# Reading a minibinder's interface with a peptidyl-prolyl isomerase

Target, a peptidyl-prolyl cis-trans isomerase: MADEELPPGWEKRLSRSTGQHYYLNVYTKYSQWEKPDKPAEGAGSGSGPEQVQCSHLLVKHEDSRRPSSWREANITRSKEQATALINGYREQITSGKASYAELAQKYSDCSSAERGGDLGPFGRGAMQRPFEEAAFNLKVGELSDPVVTDSGVHIILRTA

Starting binder, 64 residues: QSIFERLLELVNRDPDALYDFFFDHQGEIRDFLGSRLFSRLEALFETGNYRGAFRDLKRVLESR

The site includes the target's basic loop residues K60, R65 and R66, a small-residue stretch at C110, S111 and S112, and nonpolar side chains at L58, L119, M127 and F131. The binder faces it with helices 2, 3 and 4 and a loop residue, N49.

All structures and effects on binding here come from computer modelling, not experiment. Each step alters the baseline, the best design so far, and its changes carry forward only if it ranks better.

## Step 1: Positions 42 and 49

Q: What happens with E42->T in helix 3 and N49->H in the loop?

A: The variant ranks worse. E42 had a salt bridge to target R66 and a hydrogen bond to target S111, while N49 lay against target A126. Threonine is too short and uncharged to replace that bridge, but the variant cannot be placed reliably, and either change could be responsible.

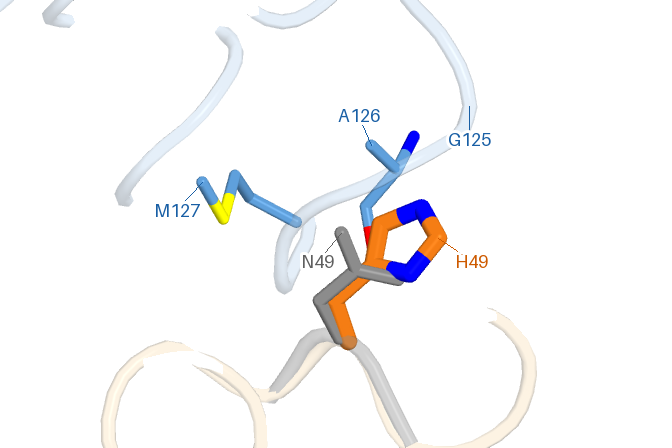
N49->H near target G125, A126 and M127, overlaid on the earlier pose, with the old side chain gray, the new one orange and target residues blue. Here and below, any dashes link polar atoms that lie close in one sampled model; the text follows the consensus of the predictions, so the two can differ.

## Step 2: Positions 19 and 35

Q: How do Y19->E in helix 2 and S35->T in helix 3 fare?

A: Together they are predicted to be harmless, with no gain. Y19 rested against target R65 and R66, and glutamate forms salt bridges with both. T35 loses serine's faint contact with target E114. The new charge pairs may simply offset the lost aromatic surface.

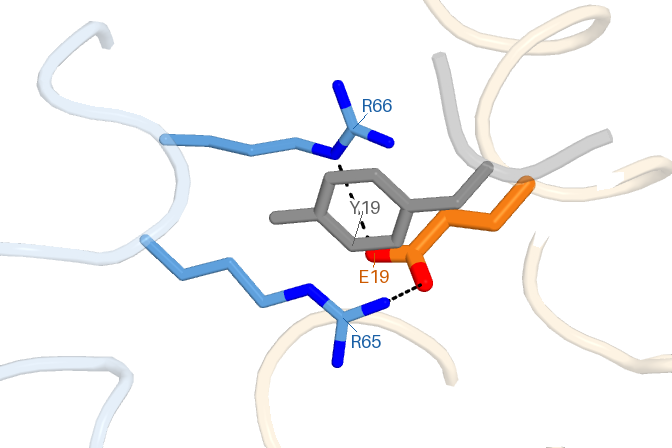
Y19->E beside target R65 and R66.

## Step 3: Position 51

Q: What does R51->K do in helix 4?

A: Predicted affinity is about the same. Arginine had no lasting contact with the target, and lysine only grazes target G125, so this swap preserves charge at the interface's margin.

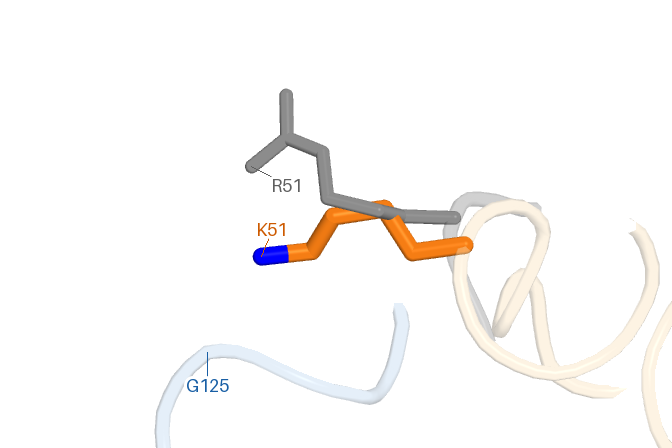
R51->K near target G125.

## Step 4: Position 46

Q: What follows from E46->K in helix 3?

A: Predicted affinity is far lower. E46 bridged to target K60 and R66, lay against target L58 and C110, and hydrogen-bonded to target S151. No reliable arrangement emerges with lysine, probably because it brings a long, positive side chain up to two other positive groups.

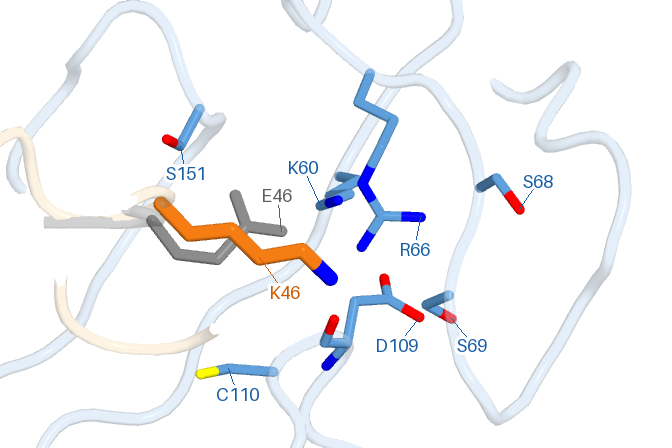
E46->K overlaid on the earlier pose, among target K60, R66, C110 and S151.

## Step 5: Positions 24 and 54

Q: What is the effect of D24->E in helix 2 with F54->A in helix 4?

A: The pair ranks better and joins the baseline. Neither position holds a contact with the target before or after, although binder D20 gains a salt bridge to target R65. A subtle shift in the helices could explain this, but neither change can be credited separately.

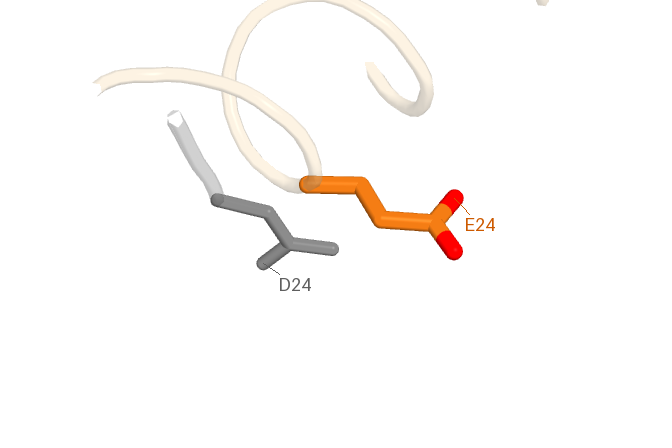
D24->E, with no target residue close enough to draw.

## Step 6: Positions 46 and 50

Q: How does E46->K fare alongside Y50->F in helix 4?

A: This combination is predicted to be very harmful. Lysine replaces the acid that paired with target K60 and R66, and phenylalanine lacks the hydroxyl available for Y50's hydrogen bond to target R65. The complex is too uncertain to read. Step 4 suggests lysine is enough to explain the drop.

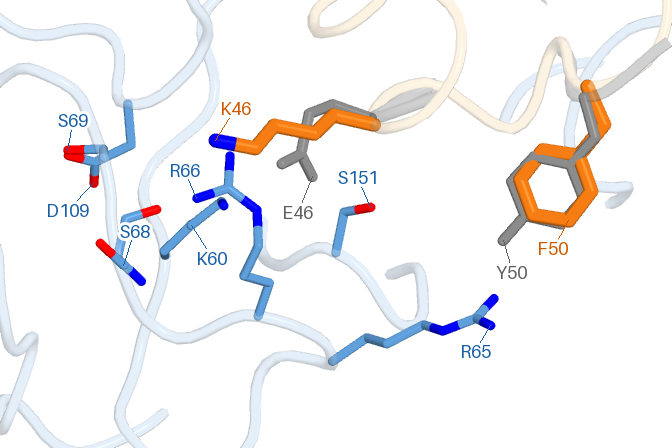
E46->K and Y50->F overlaid on the earlier pose, near target K60, R65 and R66.

## Step 7: Positions 49 and 50

Q: What comes of N49->K with Y50->W?

A: The design ranks worse. N49 sat against target A126 and M127, whereas lysine only brushes them and target Q128. Tryptophan replaces the hydrogen bond to target R65 with a glancing contact. Both larger residues seem to fit less closely, and their effects cannot be separated.

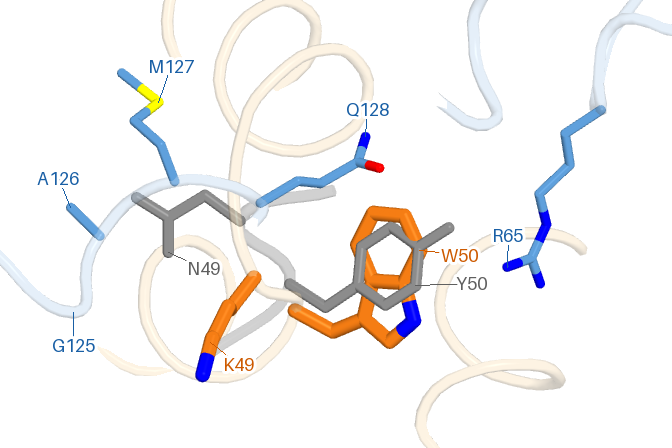
N49->K and Y50->W near target R65, A126, M127 and Q128, with the old binder overlaid on the new pose.

## Step 8: Positions 46 and 49

Q: What happens with E46->A and N49->S?

A: Predicted affinity is much lower, and the binder's placement becomes uncertain. Alanine has no polar group to offer target K60 or R66, and serine has less surface for target A126 and M127. Emptying the well-connected position 46 is a plausible cause, though the loop change may contribute.

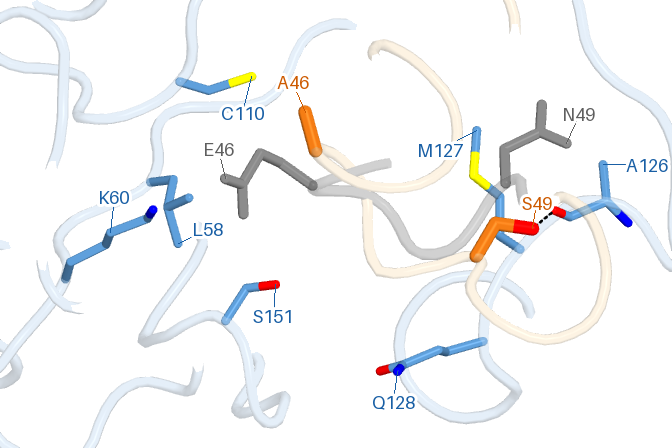
E46->A and N49->S near target L58, K60, C110, A126 and M127.

## Step 9: Positions 42 and 43

Q: How do E42->Q and A43->I fare in helix 3?

A: They are predicted to be harmful together. Q42 stays against target S111 but loses the salt bridge to target R66. I43 presses on target S112, which alanine only skimmed. Binder S39 loses hydrogen bonds to target S111, while binder E46 gains some there and gives up its bridge to target K60. Added bulk may be displacing the helix.

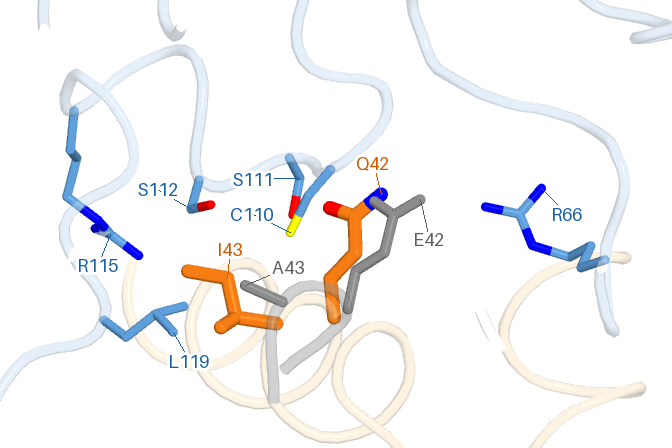
E42->Q and A43->I near target R66, S111 and S112.

## Step 10: Position 43

Q: What does A43->T do?

A: It is predicted to be helpful and enters the baseline. Where alanine made only light contact, threonine nestles against target C110 and S112 and hydrogen-bonds to target S111 and the backbone of target S112. A small hydroxyl-bearing residue appears to suit this polar stretch. Binder S39 loses a hydrogen bond to target S111, and binder T47 its contact with target F131, yet the balance is favorable.

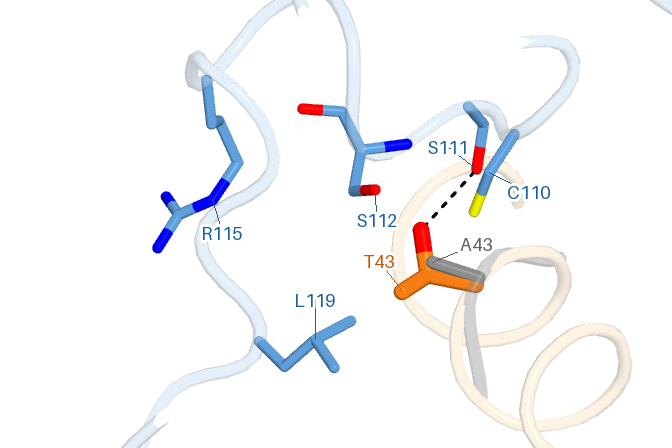
A43->T beside target C110, S111 and S112.

## Step 11: Position 46

Q: What is the result of E46->N?

A: Predicted affinity is higher, so N46 is kept. The salt bridges to target K60 and R66 disappear, but asparagine retains the contact with target C110 and the backbone hydrogen bond to target S151, and also meets target L58. Negative charge is evidently optional. A compact amide may be easier to bury here while still offering polar atoms that alanine lacks and avoiding lysine's repulsion.

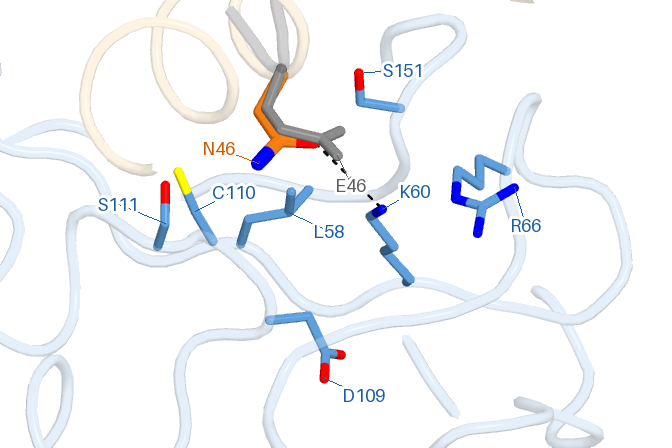
E46->N among target L58, K60, R66, C110 and S151.

## Step 12: Position 23

Q: How does F23->H fare in helix 2?

A: It ranks worse. Both rings lie against target R66, but with histidine, binder E42 slips from target S111 and binder Y50 from target R65, although binder T47 regains target F131. The smaller, more polar ring may support the arginine less well.

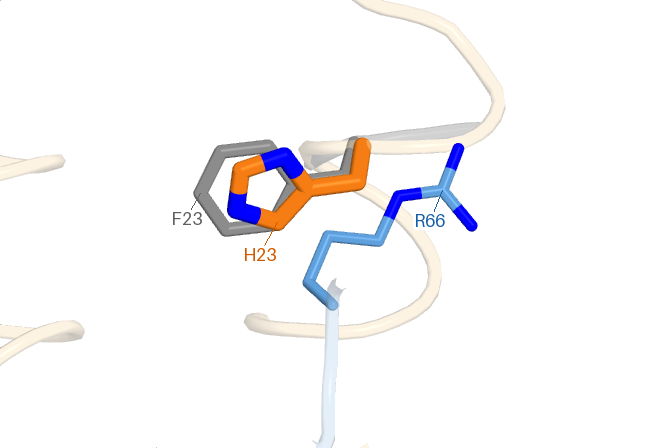
F23->H beside target R66, with the old binder overlaid on the new pose.

## Step 13: Position 63

Q: What does S63->A do at the end of helix 4?

A: The change is predicted to be harmless and is not adopted. Neither residue engages the target. Binder T47 picks up contact with target F131, with no evident benefit.

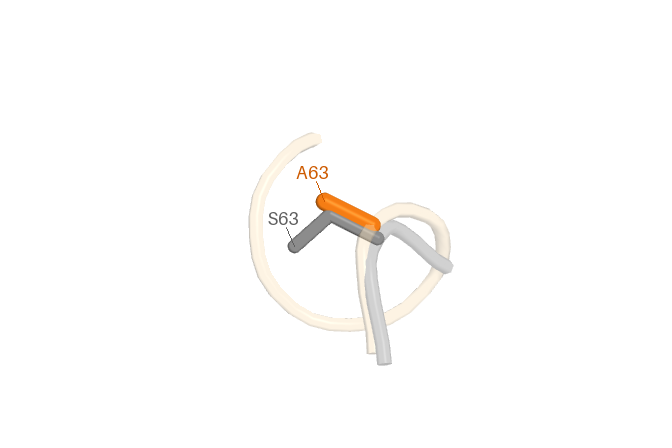
S63->A, with no target residue close enough to draw.

## Step 14: Positions 8 and 23

Q: What happens when L8->M in helix 1 accompanies F23->H?

A: Predicted affinity is lower. Position 8 stays off the interface, and H23 still meets target R66. Binder E42 and Y50 lose the same contacts as in step 12, which points to histidine as the likely cause.

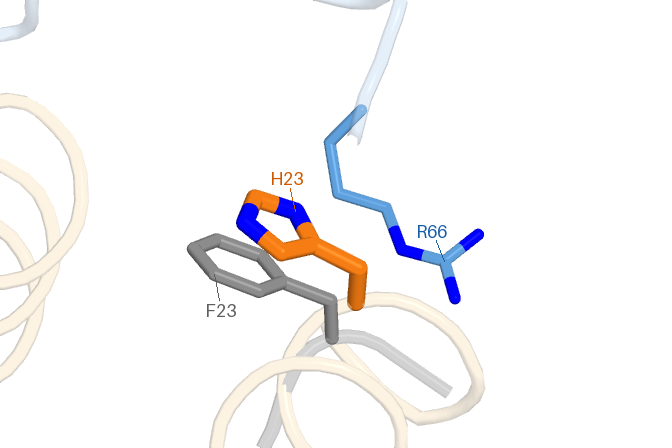
F23->H next to target R66.

## Step 15: Position 42

Q: What follows from E42->L?

A: The variant ranks far worse, with no dependable fit to the target. In this baseline E42 rests against target S111 without a salt bridge, so a lost bridge cannot be the explanation. A branched, nonpolar side chain probably suits these polar surroundings poorly.

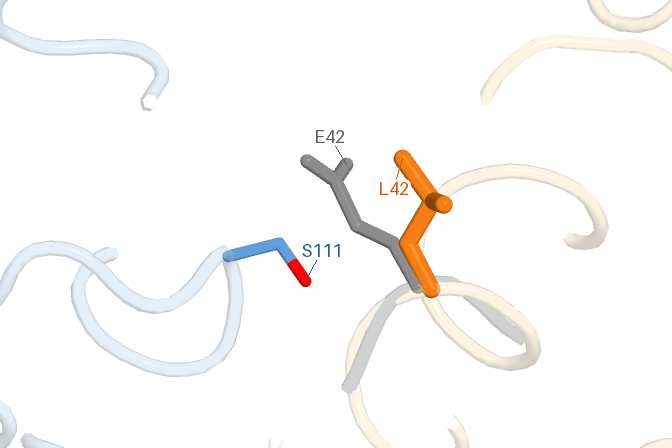
E42->L overlaid on the earlier pose, beside target S111.

## Step 16: Positions 19 and 26

Q: How do Y19->H and Q26->E fare in helix 2?

A: The pair is predicted to be helpful and becomes part of the baseline. Tyrosine touched target R65 and R66, while histidine touches only R65. Position 26 goes from grazing target R66 to forming a salt bridge with it, a natural pairing of acid and base. Binder Y50 loses some contact with target R65. This step cannot divide the credit.

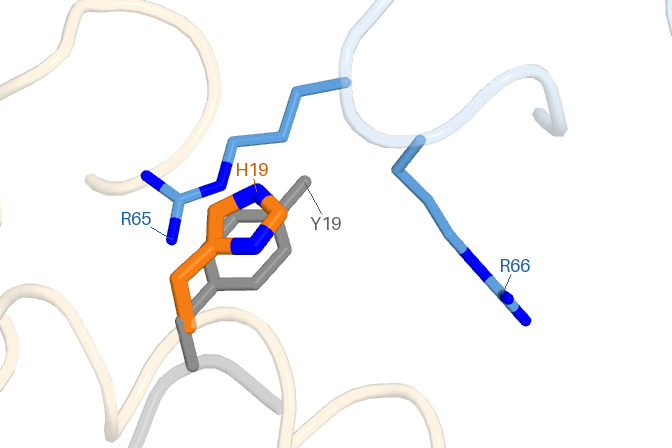
Y19->H near target R65 and R66.

## Step 17: Positions 23 and 42

Q: What comes of F23->H with E42->D?

A: The design ranks worse. H23 touches target R66 and P67. D42 adds a salt bridge to target R66 and hydrogen bonds to target S111, and binder H19 and E26 gain bonds to target R66 and S68 respectively. However, binder S39 and T43 lose their hydrogen bonds to target S111. The new bonds may not repay that loss, and since H23 ranked worse alone, aspartate's own effect is unclear.

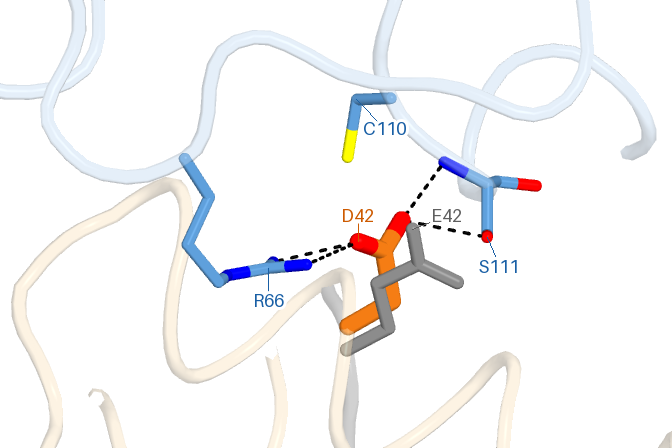
E42->D near target R66, C110 and S111.

## Step 18: Position 19

Q: What does H19->Y do?

A: Predicted affinity is lower. Tyrosine again reaches target R66 as well as R65, so this reversal shows that histidine is preferred when binder E26 is present. The contacts do not explain why.

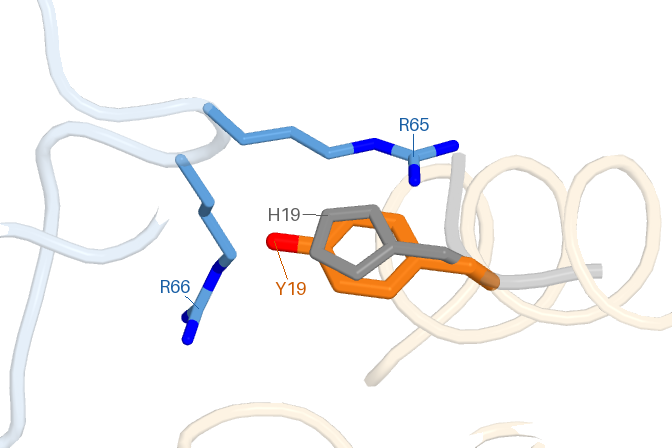
H19->Y beside target R65 and R66.

## Step 19: Positions 23 and 39

Q: How do F23->Y and S39->T fare?

A: Together they are predicted to be harmful. Y23 still lies against target R66, and T39 in helix 3 keeps the backbone hydrogen bond to target S111. Elsewhere, binder D16 loses its salt bridge to target R65 and binder E42 its contact with target S111. Either enlargement could be nudging the binder out of place.

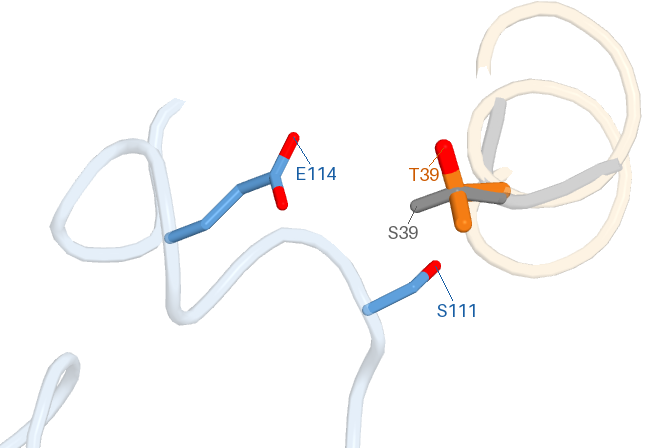
S39->T near target S111 and E114.

## The resulting design

The best design is the one from step 16: QSIFERLLELVNRDPDALHDFFFEHEGEIRDFLGSRLFSRLETLFNTGNYRGAARDLKRVLESR

It carries Y19->H, D24->E, Q26->E, A43->T, E46->N and F54->A. It ranks far better than the start, and its interface is predicted with confidence.

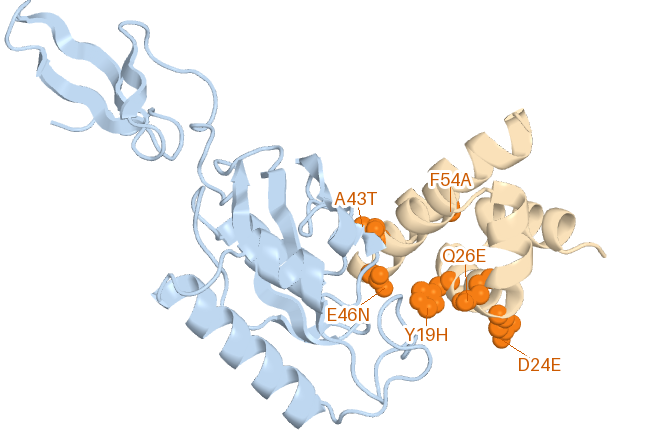
The final complex, with the target pale blue, the binder pale orange and side chains that differ from the start as orange spheres.

## What this target wants

Along binder helix 3, the predictions favor polar side chains of modest size. S39 and T43 hydrogen-bond to target S111, with E42 resting against it. N46 fits against target L58 and C110 and, in the final model, hydrogen-bonds to target K60 and S151. T47, never varied, meets target L119, M127 and F131 and forms a backbone hydrogen bond with target Q128.

Around the target's arginines, the favored arrangement combines acids and rings. Binder D16 and D20 pair with target R65, which also receives contact from binder H19 and a hydrogen bond from binder Y50. Binder E26 and F23 engage target R66. In the binder's loop, N49 covers target A126.

The clearest changes to avoid in the predictions are lysine at binder position 46, leucine at 42 and histidine at 23, along with tyrosine at 19 when E26 is present. Alanine at 46, isoleucine at 43 and larger residues at 49 and 50 are suspect, but appear only in combinations. Extra salt bridges do not guarantee higher predicted affinity, and how each side chain fits seems to matter as much as its charge.